# Side-chain swaps in a minibinder against UPF0102 protein CMC99_05310

The target was CMC99_05310, a bacterial protein of the UPF0102 family; the sequence used may represent a single domain.

Target sequence: MVLESRTQTGQLGEDLAVAHMEDLGHHVLERNWRWRRFEIDVISAQGRQLVFHEVKSRTGCDVAPDRPDLPSLGQRRRIVQAAQAYLLREGRRGRECRFDVWWVTFRDGRSPHVTHLPNAFDGVSKPPRKRNPWRALR

The starting binder was an 80-residue, two-helix design: SELERNIREIERELAEDLTAIERNFKKNRGEVLEALKGASGDAKAFLRAVLRRVEARFKRNVRGAKRNFREAVRAELAAQ

This is the structural model for those sequences.
């Protein structure tokens, strides 16, 4: 398969990630959820958890990485903010949530490689400046 | 009772999941249908295949949500 477009690559990568999610018992609730400036690639339920997925696609690589890089702190914040917006807008507060990352690497002359990093970062807890000692004094 | 409250919560989760699955299906189908209005040749064939996958995935997700519901109720009853 020859991929000529980043849009086509992203769609194929997301489809492959979703197929793996389904094999792991996820039930996809949303794909490409957008509201205002917020975007989430895939939202699923696995058991009683809501899972928010970020899917990254790459082309032109001969070797898939053994372990994908985590999203940057800024990217994680954007994903968390989008998940919070989803929970509020769709009325789903109170369900346990987690954030997964997927890397799909399209390799020349070989099958695509899918790497899954479950529970890749903490999402619904406050940033590391938790435990403001001045708030605790009150 | 606590059992009745937990079962109602599991029922609510199923209803929410099915609503989301249906809304996502309608949205994704609508986007593909809109894109088809401007497509020709290979792009049109590709989008028709995407549409079939959107429909098949909807059916699987509905079945999966119902299975997940049955499993959650069974686990709750086993905890008695």

The site centered on the target strand running from His27 to Arg31, bordered by helical residues Glu22 and Glu90 and by loops carrying Gly47, Arg48, Arg92 and Arg95. All structures and effects on binding described here were computational judgments from a structure prediction model, not measurements. Each candidate carried one swap, made in and compared with the best design so far.

## N28W

Binder Asn28, in helix 1, had no consistent target contact before its swap to tryptophan. Predicted affinity increased, and N28W was carried forward. The new side chain packed against target Arg31 and Asn32, suggesting that the broad indole ring reached a surface that asparagine could not cover.

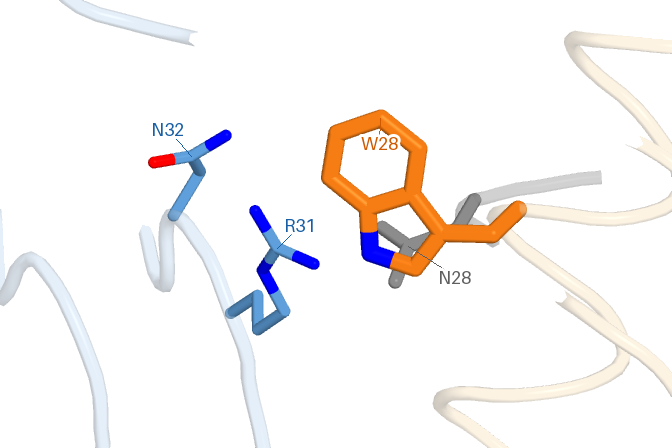
N28W beside target Arg31 and Asn32, with the old side chain in gray, the new one in orange and target residues in blue. Dashes in these pictures mark polar contacts in a single prediction; the text goes by what most predictions agree on, which may be fewer bonds.

## N68L

Leucine replaced binder Asn68 in helix 2, which lay against target His27 and Gly47 and hydrogen-bonded to the histidine and the glycine backbone. The modelled interface deteriorated sharply, and the swap was dropped. Leu68 contacted target His27, Gly47 and Trp134, but binder Asp17, Asn61 and Ala65 each lost an interaction with the target strand. The bulkier, nonpolar side chain may have pushed its neighbors out of position.

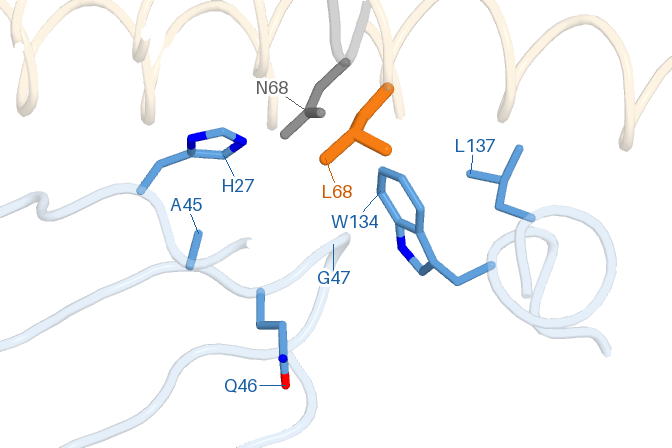
N68L with nearby target residues, including His27, Gly47 and Trp134.

## F46H

Binder Phe46, in helix 2, only grazed target Met1 and was exchanged for histidine. Predicted affinity was essentially unchanged, so phenylalanine stayed. His46 made no lasting target contact, consistent with a position that contributed little to the interface.

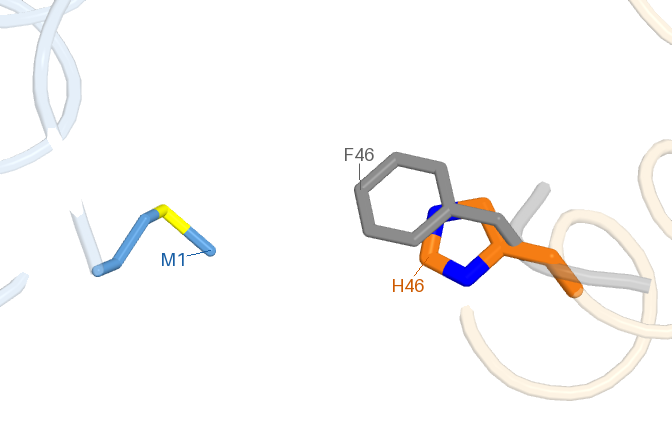
F46H near target Met1.

## D17A

This candidate put alanine in place of binder Asp17 in helix 1. The aspartate hydrogen-bonded to target His27, rested on Leu29 and formed salt bridges with Arg92 and Arg95. The swap was computed to be highly unfavorable and was not kept. The binder could no longer be placed reliably on the target, plausibly because a carboxylate linking the strand to the arginine loop had been removed.

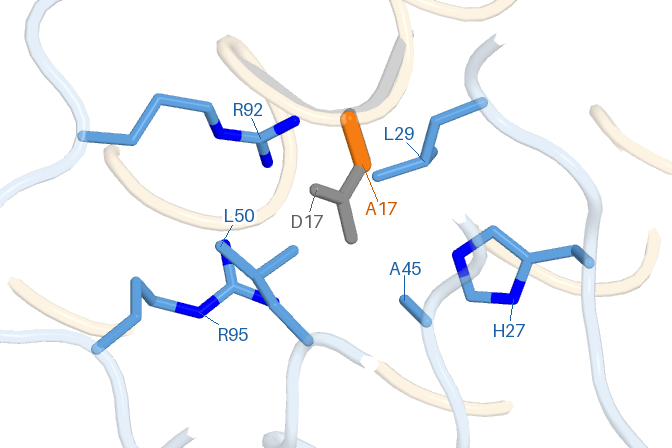
D17A laid onto the earlier design's pose, with target residues including His27, Leu29, Arg92 and Arg95.

## A20L

Binder Ala20, a helix 1 residue lying against target Leu29, was changed to leucine. Predicted affinity decreased steeply, and alanine was retained. No dependable bound arrangement emerged. A likely explanation is that the helix approached Leu29 closely enough to admit a methyl group but not a leucine side chain.

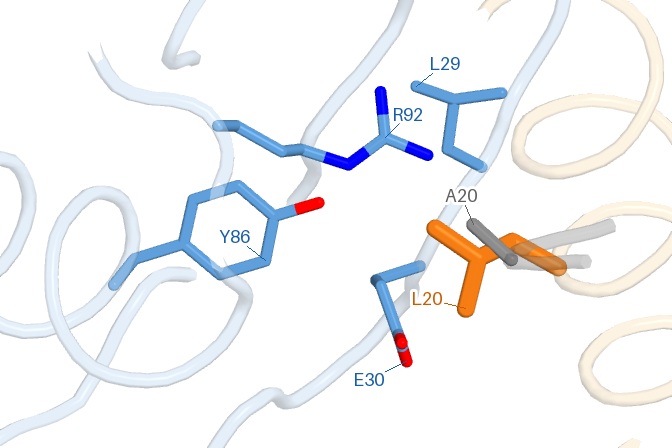
A20L with target Leu29, Glu30, Tyr86 and Arg92.

## R12Q

Glutamine was substituted for binder Arg12, which brushed target Gly91 from helix 1. The swap was computed to be about neutral and was not adopted. Gln12 had no persistent partner on the target, and the positive charge appeared dispensable here.

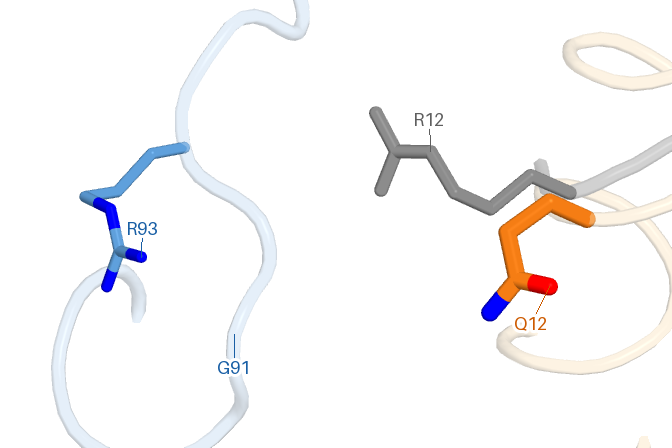
R12Q near target Gly91 and Arg93.

## I21K

Binder Ile21, also in helix 1, packed against target Leu29 and was swapped for lysine. The modelled interface deteriorated severely, so isoleucine remained. The candidate's position on the target was uncertain. Lysine probably spoiled a hydrophobic contact by bringing a charge where it would be poorly solvated.

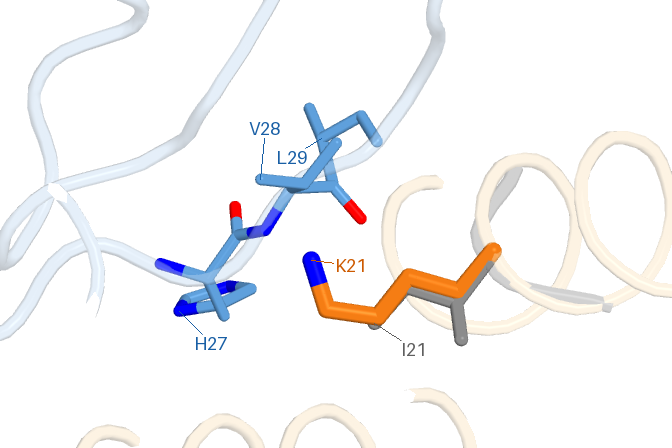
I21K superimposed on the earlier design's pose, with target His27, Val28 and Leu29.

## D17V

Valine took the place of binder Asp17, the partner of target His27, Leu29, Arg92 and Arg95. A large decrease in predicted affinity followed, and the candidate was set aside. As with alanine, the prediction gave no trustworthy placement. Extra nonpolar surface near Leu29 apparently could not replace the hydrogen bond and salt bridges.

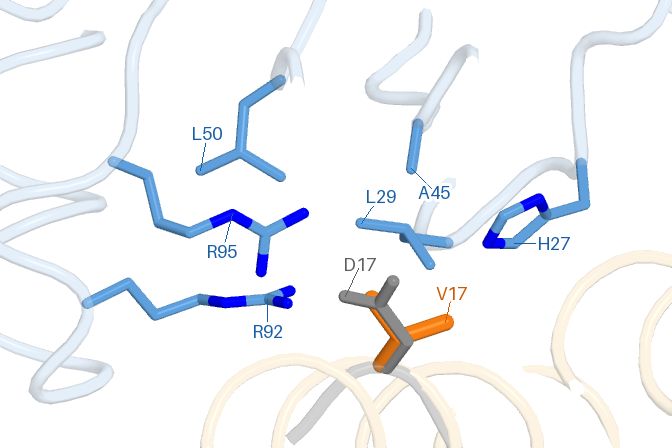
D17V laid onto the earlier design's pose, among target residues including His27, Leu29, Arg92 and Arg95.

## K27T

Binder Lys27, which reached from helix 1 to hydrogen-bond with the backbone of target Arg31 and Asn32, became threonine. This was computed to be strongly unfavorable, and lysine was kept. Thr27 made no stable target contact, probably because it was too short.

Although the backbone of binder Gly64 gained a hydrogen bond to target His27, binder Asp17 and Asn61 lost their hydrogen bonds to the strand, and binder Trp28 lost contact with target Asn32. The disturbance thus seemed to spread along the interface.

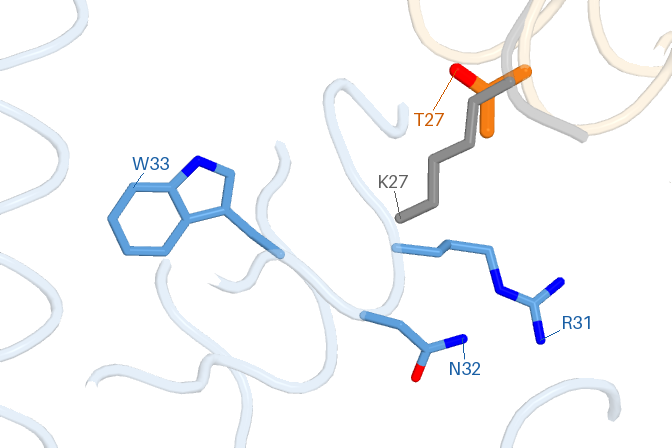
K27T with target Arg31, Asn32 and Trp33.

## N68S

Serine replaced binder Asn68, which had both packed against and hydrogen-bonded to target His27 and Gly47. The modelled interface improved, and N68S joined N28W in the best design so far. Ser68 only skimmed those two residues, while binder Asp17 gained packing against target His27. Together with the leucine result, this suggested that leaving room here mattered more than the asparagine's own hydrogen bonds.

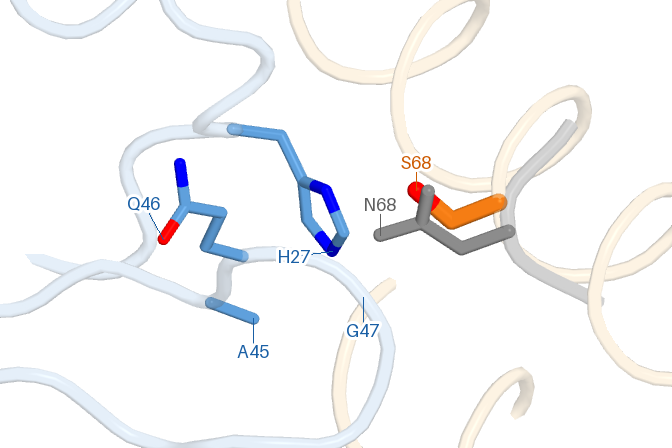
N68S with target His27, Ala45, Gln46 and Gly47.

## L36M

Binder Leu36, a helix 1 residue without a regular target contact, was changed to methionine. Predicted affinity stayed about level, and leucine was left in place. Met36 likewise did not engage the target, as might be expected of a conservative swap away from the site.

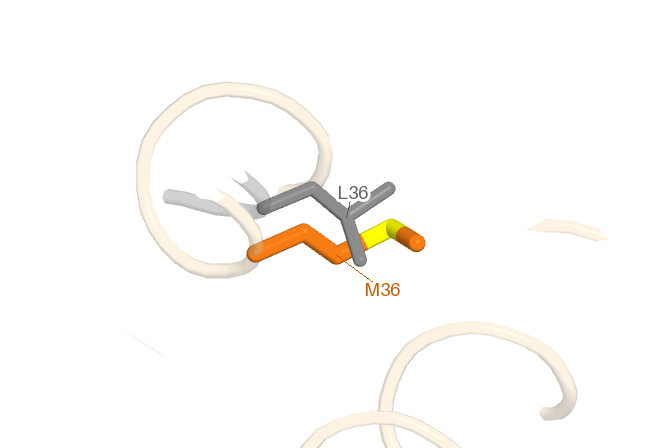
L36M, with no target residue close enough to be drawn.

## A72L

In helix 2, binder Ala72 sat against target Arg48 and was swapped for leucine. Predicted affinity decreased, and the swap was discarded. Leu72 touched target Gly47 as well as Arg48, so the contacts alone did not explain the decline. The larger side chain may have crowded this loop.

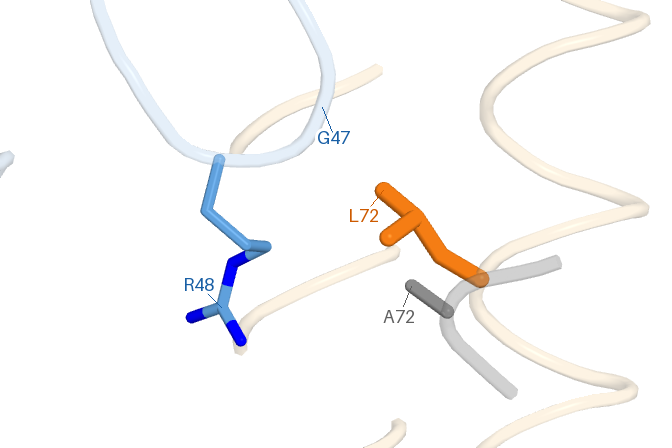
A72L beside target Gly47 and Arg48.

## D17N

Binder Asp17, now packed against target His27 and Leu29 while keeping its hydrogen bond and salt bridges, was converted to asparagine. The modelled interface deteriorated markedly, and aspartate was retained. Asn17 still met target Leu29 and hydrogen-bonded to Arg92, but it lacked the salt bridges and the His27 contacts. Helix 2 also gained some contacts and lost others. Because asparagine is close to aspartate in size, this result, with those for alanine and valine, pointed to a need for the charged carboxylate.

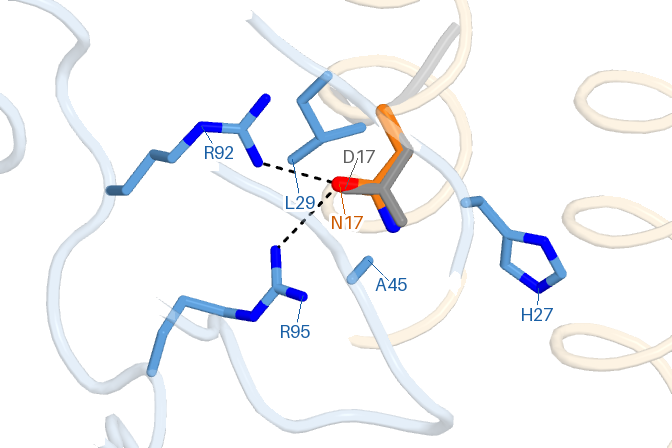
D17N with target His27, Leu29, Ala45, Arg92 and Arg95.

## E13Y

Tyrosine was introduced at binder Glu13 in helix 1, which formed a salt bridge with target Arg48 and leaned on Arg95. The swap was computed to be very unfavorable and was not carried forward. Tyr13 lay against both arginines, but the salt bridge was gone and binder Ala72 lost contact with target Arg48. Aromatic packing seemed a poor substitute for charge pairing in this basic patch.

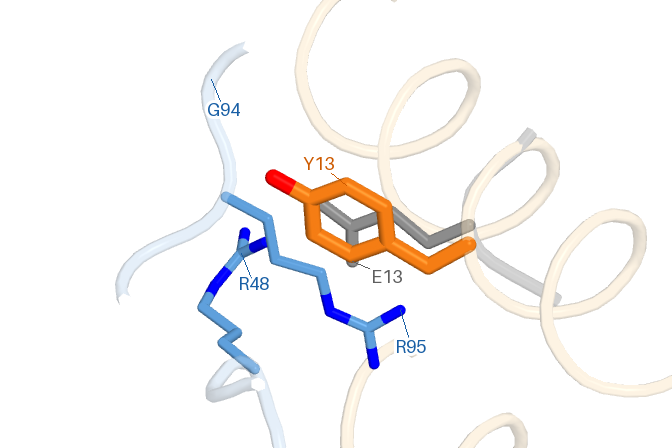
E13Y with target Arg48, Gly94 and Arg95.

## A72E

Binder Ala72, in contact with target Arg48, was next exchanged for glutamate. The modelled interface deteriorated, so alanine stayed. Glu72 packed against Arg48 without forming a salt bridge, despite their opposite charges. Since leucine had also been unfavorable, limited space was the simplest inference.

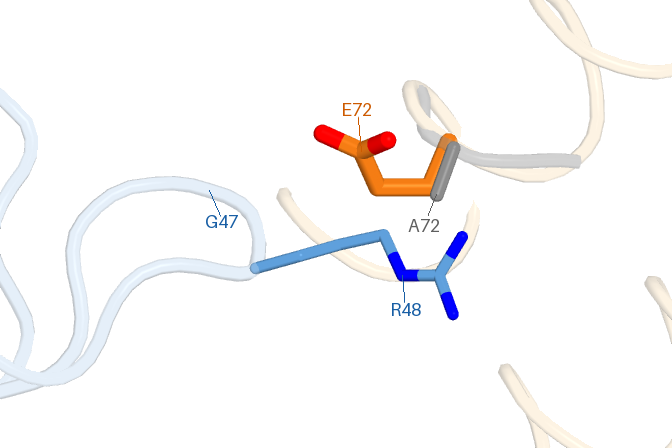
A72E beside target Gly47 and Arg48.

## N24Q

Binder Asn24, in helix 1, lay over target Leu29 and Glu30 and hydrogen-bonded to the Arg31 backbone. On its swap to glutamine, predicted affinity decreased greatly, and the candidate was rejected. Gln24 made only glancing contact with those residues. Binder Lys27 also lost both hydrogen bonds to the target backbone, and binder Trp28 parted from target Asn32. One additional methylene probably misaligned the amide and unsettled the neighboring contacts.

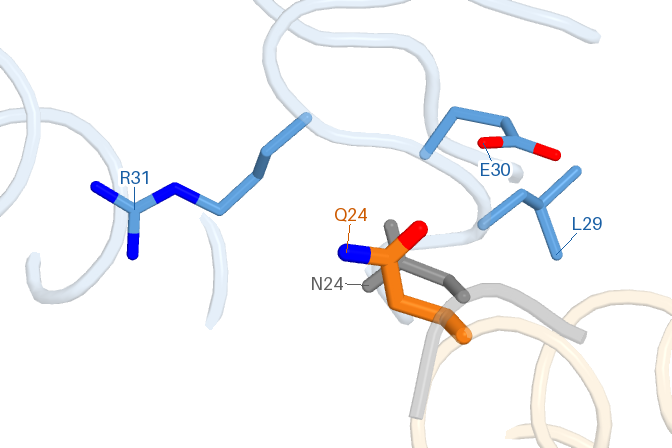
N24Q with target Leu29, Glu30 and Arg31.

## R57E

Glutamate replaced binder Arg57 in helix 2. The arginine touched target Val18 and formed a salt bridge with Glu22, while lying near the like-charged Arg31. The reversal was computed to be favorable, and R57E entered the best design so far. Glu57 formed a salt bridge with target Arg31 and now had Glu22 as a like-charged neighbor. Pairing with Arg31 was apparently worth more, perhaps because binder Arg60 could still pair with target Glu22.

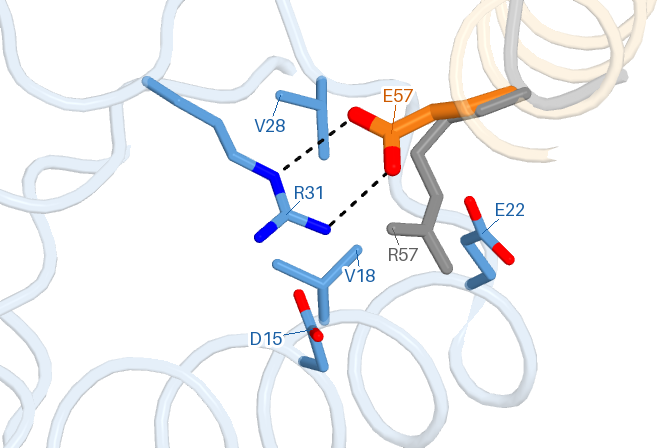
R57E with target Asp15, Val18, Glu22, Val28 and Arg31.

## I10V

Binder Ile10, which rested against target Arg48 from helix 1, was shortened to valine. There was no appreciable change in predicted affinity, and isoleucine was kept. Val10 scarcely reached Arg48, but binder Glu76 gained a salt bridge to that residue, possibly offsetting the reduced packing.

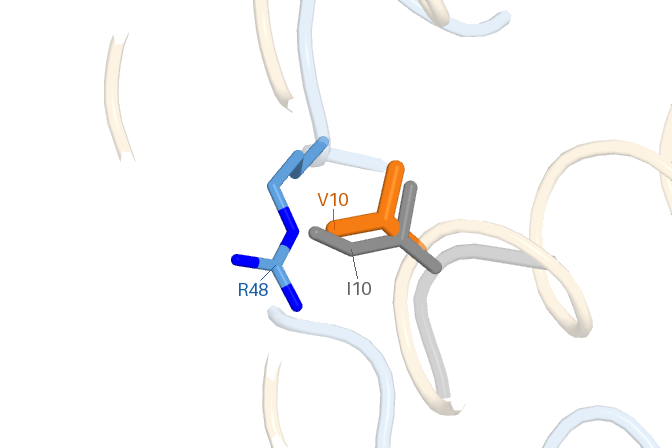
I10V near target Arg48.

## The final design and what the target favors

The best design overall combined N28W, N68S and R57E. Its predicted affinity was far higher than that of the starting design, and its interface was modelled with confidence.

Final sequence: SELERNIREIERELAEDLTAIERNFKKWRGEVLEALKGASGDAKAFLRAVLRRVEAEFKRNVRGAKRSFREAVRAELAAQ

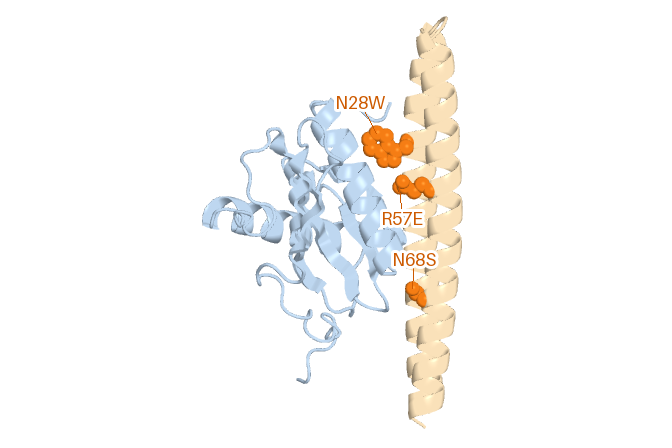
The final complex, with the target in pale blue, the binder in pale orange and side chains that differ from the start as orange spheres.

The predictions favored a binder whose first helix fitted closely along the target strand from His27 to Arg31. A small Ala20 and a hydrophobic Ile21 on the binder covered target Leu29. Binder Asn24 and Lys27 appeared to have the lengths needed to hydrogen-bond to the target backbone, and a large aromatic residue at binder position 28 extended the packing over target Arg31 and Asn32. Acidic side chains were preferred at binder positions 13 and 17, facing target Arg48 and Arg95, with Asp17 also engaging target His27.

On helix 2, the predictions favored glutamate at position 57, opposite target Arg31, and small residues at positions 68 and 72, beside the target's Gly47 and Arg48 loop. Other contacts in the final model went untested, including the salt bridges of binder Glu16, Arg23, Arg53 and Arg60 and the hydrogen bond from binder Asn61 to the target Val28 backbone.

The binder changes that the predictions disfavored were loss of the acid at 13 or 17, added bulk at 20, 68 or 72, lysine at 21, a longer amide at 24 and a short side chain at 27. The swaps tried at 10, 12, 36 and 46 made little computed difference.